Interviewer: The target is a response regulator from Mucilaginibacter, possibly a single domain of it: MKMNKNILIVDDDSDMVELICLILEEEGYNTWTLTSGEVIEKTMQTFKPDLILMDVMLADLDGRELCRKLKESADTNHIPVILISGSHELNLPDEGLGAPDGFIHKPFDINTLVQKVGNRLAA

The starting design is a 64-residue minibinder: SVKNYSKEEKQKIVSEAIDIFREKRKKGTVDFESLIELVKLMNEFREEPKLYEALKSIFKELLR

Backbone model:
């Protein structure tokens, strides 16, 4: 039972956001969505998620840089961040301080998404 | 865009989509692209609550 876990989804592709929300809601998670990285800090003032799923290629920001900022702040550095990247974003995983807690490549298998989210929430 | 279709045409589009996705489920051929196609269709019908919920119900069937 995954009650009371809140997942913030940040992706400017509304179809992808809807797909991820539907998958995670069937698993019993609560989801919130943003289509822009600019508002994430303001959103975090009123809503503290248990995990963030964030697209690397946001229209307004690089999701990897936003992840680094979240990891540098004492208010948010404890929140797991999983980055989602498309096949055209063939980058090596960022390592060290500010690195994400995981990666998911699009297209993804549903079980892979669910497993990675569940593993980070259990850690 | 589905906004230009009659009520009868919208119902037919949704009914045919449901048949297609149930057949994919039976054959075990549901993949990432199938789910994205269904989500796109759901978004086209967001202002049609009964049709949207019918498509959402099929989506949940595909996850099982």
């Amino acid at each position: 039972m995954k009650m009371n876990k809140n997942i913030l989804i940040v992706d400017d592709d509304s179809d992808m956001v809807e797909l991820i929300c539907l998958i995670l809601e069937e698993e019993g998670y609560n989801t919130w969505t943003l289509t822009s990285g600019e508002v994430i800090e303001k959103t975090m003032q009123t809503f503290k998620p248990d995990l963030i799923l964030m697209d690397v290629m946001l229209a307004d920001l690089d999701g990897r840089e936003l992840c680094r900022k979240l990891k540098e702040s004492a208010d948010t550095n404890h929140i797991p961040v999983i980055l989602i990247s498309g096949s055209h974003e063939l980058n090596l995983p960022d390592e060290g301080l500010g690195a994400p807690d995981g990666f998911i490549h699009k297209p993804f298998d549903i079980n892979t998404l669910v497993q990675k989210v569940g593993n980070r929430l259990a850690a | 865009s589905v906004k230009n279709y009659s009520k009868e045409e919208k119902q037919k589009i949704v009914s045919e989509a449901i048949d297609i996705f149930r057949e994919k489920r039976k054959k075990g051929t549901v993949d990432f692209e199938s789910l994205i196609e269904l989500v796109k269709l759901m978004n086209e019908f967001r202002e049609e609550p009964k049709l949207y919920e019918a498509l959402k119900s099929i989506f949940k069937e595909l996850l099982r």

What does the site look like?

Designer: The target offers a hydrophobic patch of helical residues Met16, Leu19, Leu22, Ile23 and Ile110, plus loop residues Pro107 and Phe108. Its Ser14 and acidic Asp15, Glu18 and Glu26 border the patch. All structures and binding effects discussed here are predictions, and none comes from measurement.

Interviewer: The binder's Phe59, in helix 3, rests against target Leu19 and Leu22. Would Phe59Lys mature affinity?

Designer: No, predicted affinity erodes sharply, and no reliable binding pose emerges. Burying a charge among leucines is probably too costly.

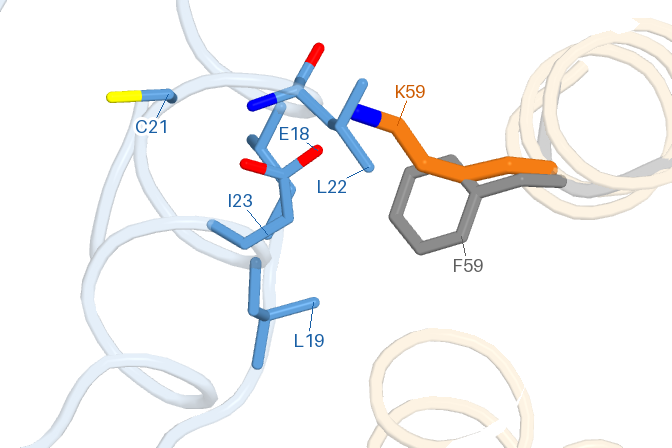
Phe59Lys laid onto the earlier pose near target Leu19 and Leu22, with the old side chain gray, the new one orange and target residues blue. Throughout, dashed lines are the polar contacts of just the one model drawn; the discussion ignores those that don't recur across predictions.

Interviewer: In binder helix 2, Phe32 touches target Met16, Leu19, Pro107 and Phe108. Is Phe32Met with Phe59Leu an improvement?

Designer: No, modelled binding is about the same, so the starting design stays. Met32 meets target Leu19, Ile23, Phe108 and Asp109, while Leu59 keeps only Leu22. Both positions seem to accept some other hydrophobic side chains.

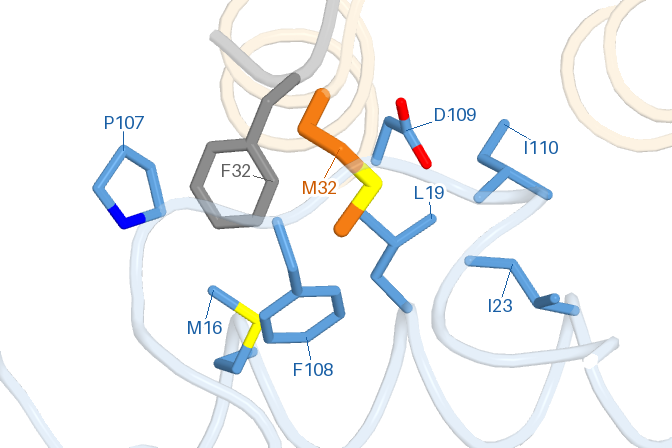
Phe32Met among target Met16, Leu19, Ile23 and Phe108.

Interviewer: The binder's loop residue Arg46 forms a salt bridge with target Glu18. Does Arg46Tyr with Phe59Lys undermine the running best?

Designer: Yes, severely, and the prediction finds no convincing pose. Phe59Lys does that alone, so the tyrosine's effect cannot be read.

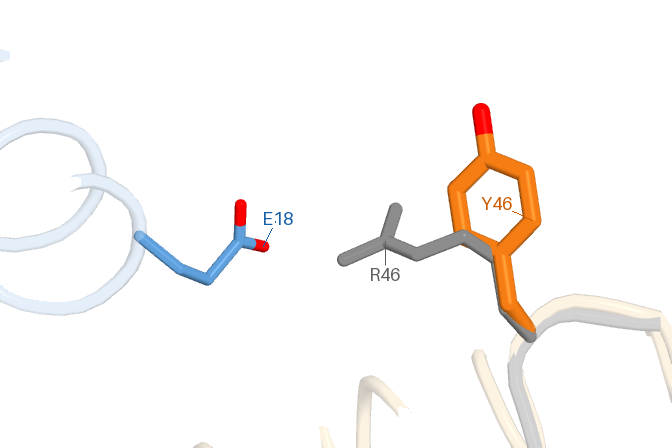
Arg46Tyr laid onto the earlier pose beside target Glu18.

Interviewer: Binder Lys56, in helix 3, lies against target Leu22. Would you expect Lys56Arg with Arg46Glu to destabilise the complex?

Designer: Yes, it is likely destabilised. Glu46 has no lasting contact, and Arg56 only grazes target Leu22 and Glu25. Replacing a salt bridge with a like charge near target Glu18 may hurt, though either substitution could be responsible.

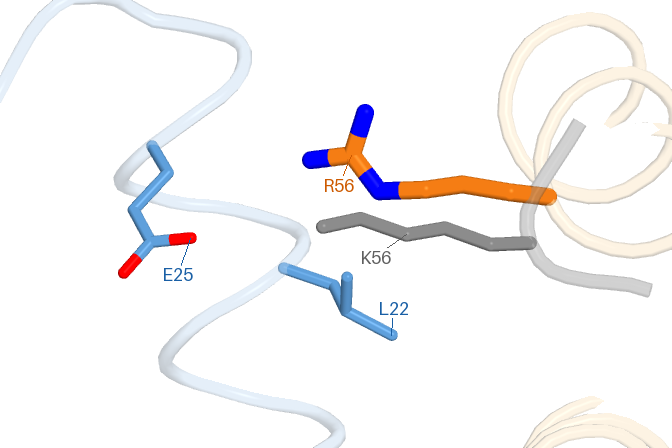
Lys56Arg near target Leu22 and Glu25.

Interviewer: Binder Lys60, also in helix 3, leans on target Glu26 and pairs with its charge. Would Lys60Tyr with Arg46Lys mature affinity?

Designer: No, predicted affinity stays flat. Tyr60 lies against target Leu22 and Glu26, and Lys46 just brushes Glu18. New packing may offset the lost salt bridges.

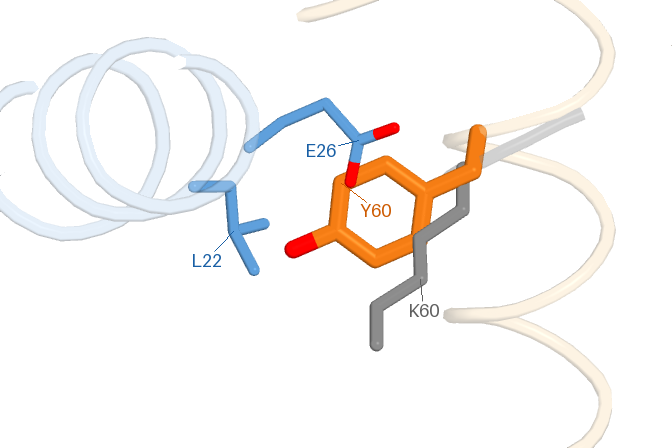
Lys60Tyr beside target Leu22 and Glu26.

Interviewer: Back to the binder's two phenylalanines on the hydrophobic patch. Does Phe32Met with Phe59Tyr improve binding?

Designer: No, it is a large predicted regression, with no dependable pose. Met32 is tolerated alongside Leu59, so suspicion falls on the tyrosine's polar hydroxyl, or on the combination.

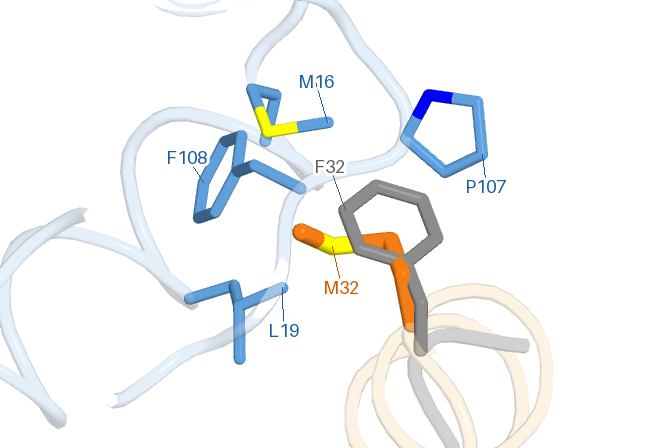
Phe32Met with target Met16, Leu19, Pro107 and Phe108.

Interviewer: Lys40, in binder helix 2, touches target Asp15. Does Lys40Arg undermine the running best?

Designer: No, it keeps pace in the prediction. Arg40 adds a salt bridge to that aspartate, but an exposed charge pair may gain little over contact with water. The starting design remains the running best.

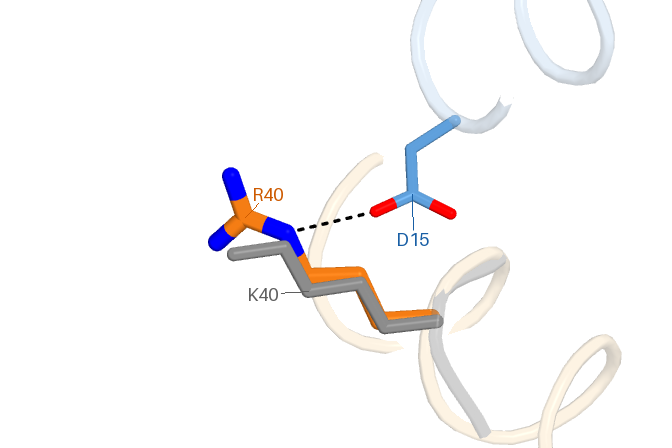
Lys40Arg beside target Asp15.

Interviewer: Ile36, in the same helix, contacts target Leu19. Would Ile36Met destabilise the complex?

Designer: No, the complex is likely stabilised, and this becomes the running best. Met36 keeps target Leu19 and also reaches Asp15 and Met16. Its longer, flexible chain plausibly fills space that branched isoleucine cannot.

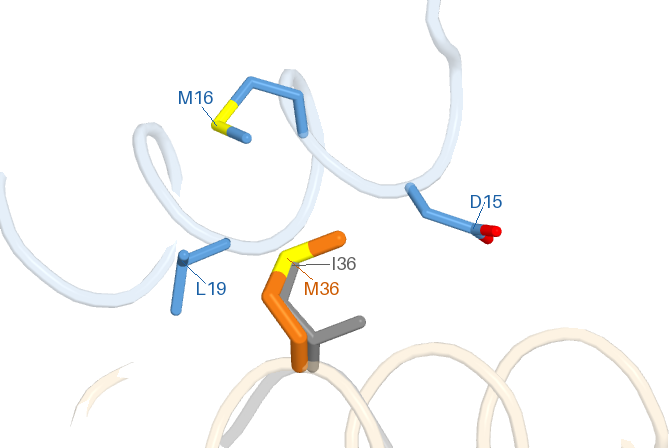
Ile36Met with target Asp15, Met16 and Leu19.

Interviewer: Binder Phe59 now touches target Ile23 as well as both leucines, and Phe32 keeps its partners. Would Phe32Gly with Phe59Trp mature affinity?

Designer: No, computed affinity falls steeply, and no trustworthy pose remains. Glycine removes a broad contact and can weaken a helix, while tryptophan may be too bulky. Their effects cannot be separated here.

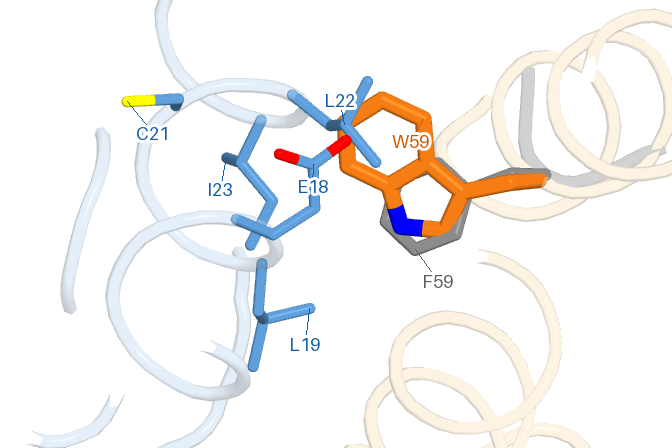
Phe59Trp laid onto the earlier pose near target Leu19, Leu22 and Ile23.

Interviewer: Asn43, in binder helix 2, hydrogen-bonds to target Asp15. Is Asn43His with Phe32Met an improvement?

Designer: No, predicted binding is neither better nor worse. His43 keeps the hydrogen bond and sits against target Asp15 and Glu18. Met32 trades target Met16 and Pro107 for Ile23, Asp109 and Ile110, and the changes apparently balance.

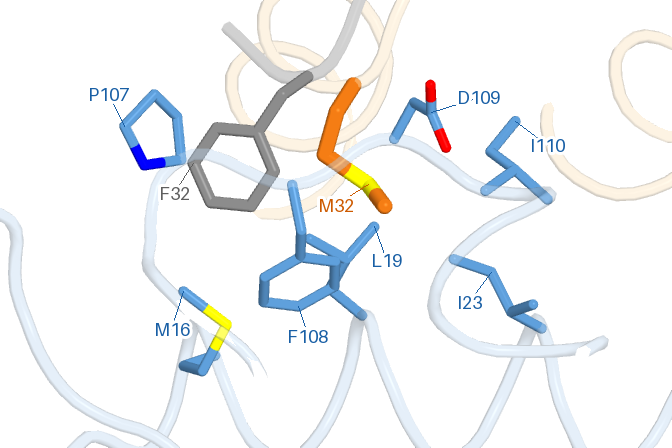
Phe32Met among target Leu19, Ile23, Phe108, Asp109 and Ile110.

Interviewer: Does Phe32Tyr alone undermine what that ring does against the target's helix and loop?

Designer: No, it is predicted to keep pace. Tyr32 loses target Met16 but holds Leu19, Pro107 and Phe108, so the ring probably does much the same job. Only Ile36Met is carried forward so far.

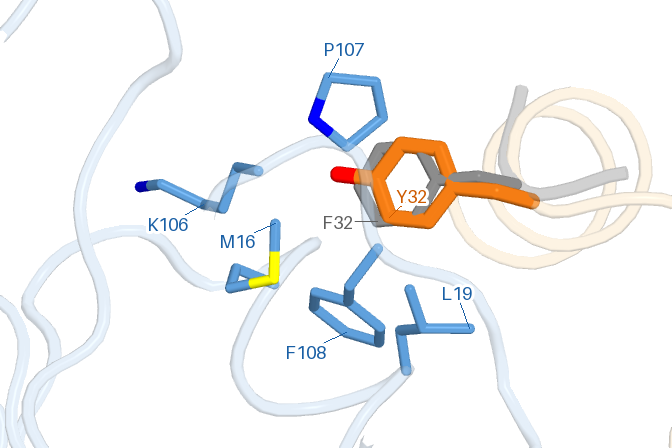
Phe32Tyr with target Met16, Leu19, Pro107 and Phe108.

Interviewer: Lys7, in binder helix 1, has no stable target contact, while Met36 spans target Asp15, Met16 and Leu19. Would Lys7Glu with Met36Ile destabilise the complex?

Designer: Yes, that is the prediction. Glu7 stays out of contact, and Ile36 reaches only target Leu19. This mirrors the earlier methionine gain, although the charge reversal could contribute.

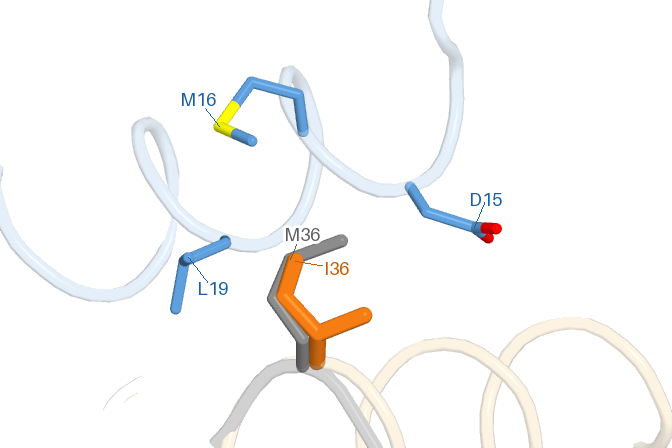
Met36Ile with target Asp15, Met16 and Leu19.

Interviewer: Glu33, in binder helix 2, has no regular partner, and Asn43 still bonds to target Asp15. Would Glu33Phe with Asn43Arg mature affinity?

Designer: Yes, predicted affinity rises, and both join the running best. Phe33 meets target Pro107. Arg43 lies along target Ser14, Asp15 and Glu18, forming salt bridges with both acids. A long cation seems well suited there, but this round alone cannot divide the credit.

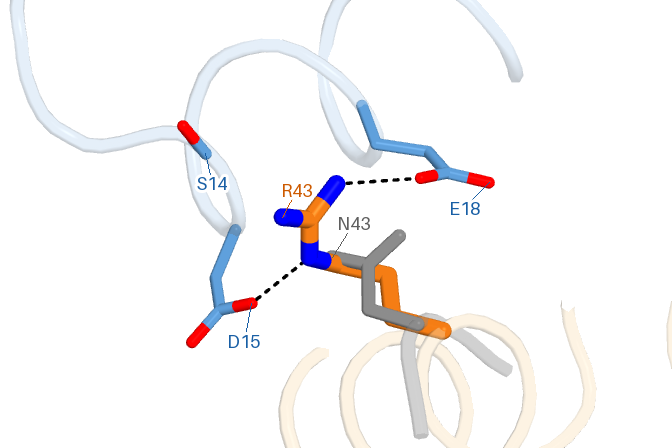
Asn43Arg with target Ser14, Asp15 and Glu18.

Interviewer: Neither Ser34 in binder helix 2 nor Ala54 in helix 3 steadily touches the target. Does Ser34Val with Ala54Glu improve binding?

Designer: Yes, it is a predicted improvement, and both are kept. Neither new residue engages the target. Binder Phe59 picks up target Ile23, a contact that comes and goes between designs, but the contacts do not really explain the gain.

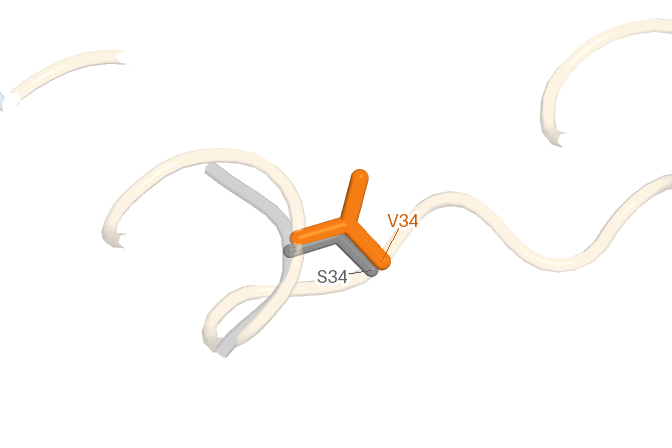
Ser34Val, with no target residue close enough to draw.

Interviewer: Binder Arg43 bridges target Asp15 and Glu18. Does Arg43Lys undermine the running best?

Designer: No, modelled binding holds level, and arginine stays. Lys43 hydrogen-bonds to target Ser14 and keeps the Asp15 salt bridge, suggesting that either cation can serve.

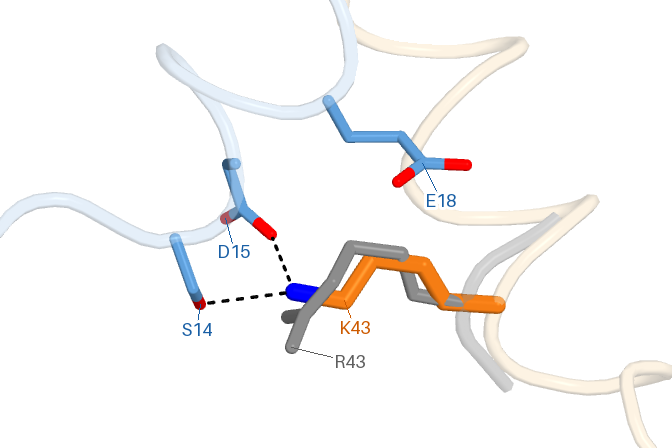
Arg43Lys with target Ser14, Asp15 and Glu18.

Interviewer: Binder Phe59 sits on target Leu19, Leu22 and Ile23. Would Phe59Tyr by itself destabilise the complex?

Designer: Yes, it is likely destabilised. Tyr59 keeps target Leu22 and Ile23 but exchanges Leu19 for Glu26. Binder Arg43 also loses its bridge to target Glu18, and binder Leu63 loses target Ile23. The hydroxyl probably resists burial and shifts the packing.

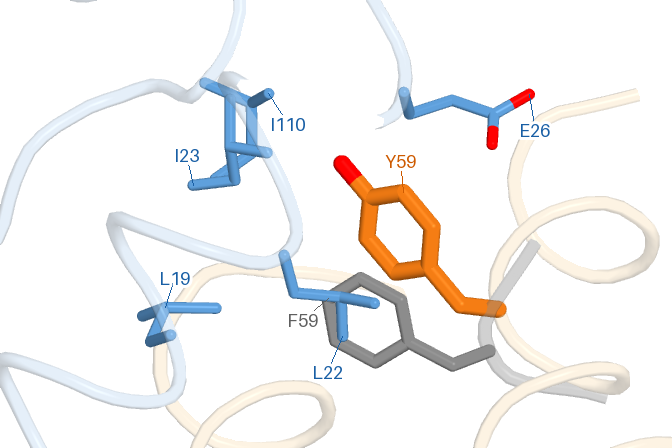
Phe59Tyr among target Leu19, Leu22, Ile23 and Glu26.

Interviewer: Binder Phe33 rests on target Pro107. Would Phe33Glu mature affinity?

Designer: No, predicted affinity stays flat, so Phe33 remains. Glu33 hardly reaches the proline, which suggests that this contact matters little and that Asn43Arg supplies most of the gain in their shared round.

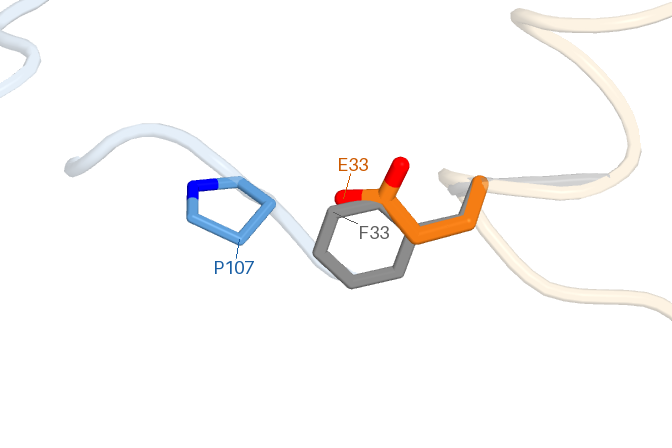
Phe33Glu beside target Pro107.

Interviewer: Which design is best overall?

Designer: The one carrying Glu33Phe, Ser34Val, Ile36Met, Asn43Arg and Ala54Glu. Its interface is modelled with confidence, and it is predicted to bind far better than the start: SVKNYSKEEKQKIVSEAIDIFREKRKKGTVDFFVLMELVKLMREFREEPKLYEELKSIFKELLR

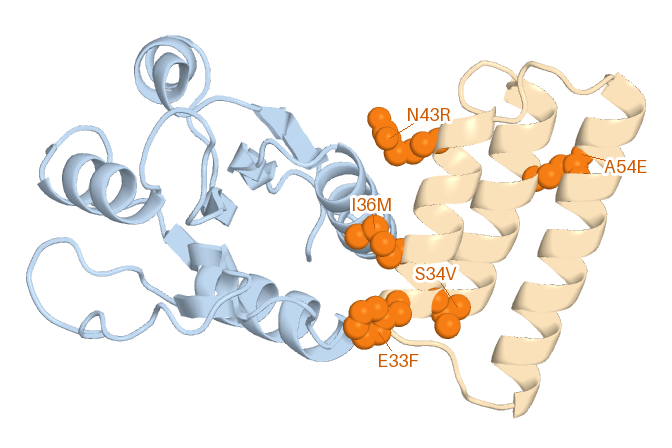
The whole final complex, with the target pale blue, the binder pale orange and side chains that differ from the start as orange spheres.

Interviewer: What does this target want from a binder?

Designer: The predictions favor a hydrophobic centre with positive charges around it. Binder Phe59 covers target Leu19, Leu22 and Ile23, and methionine suits binder position 36 better than isoleucine. Position 32 takes a sizeable, mostly nonpolar side chain: phenylalanine, tyrosine or, in some combinations, methionine. Binder Leu35, Val39, Met42 and Leu63 complete the packing, though no round varies them.

At the rim, the predictions favor arginine or lysine at binder position 43, facing target Asp15, while binder Tyr52 and Arg64 engage target Glu18 and Glu26 respectively. Position 33 appears permissive, and Val34 with Glu54 helps for unclear reasons.

They disfavor lysine or tyrosine at binder position 59, where leucine is tolerated alongside Met32. Trp59 with Gly32, and Glu46 with Arg56, are also best avoided, although those verdicts apply to the pairs.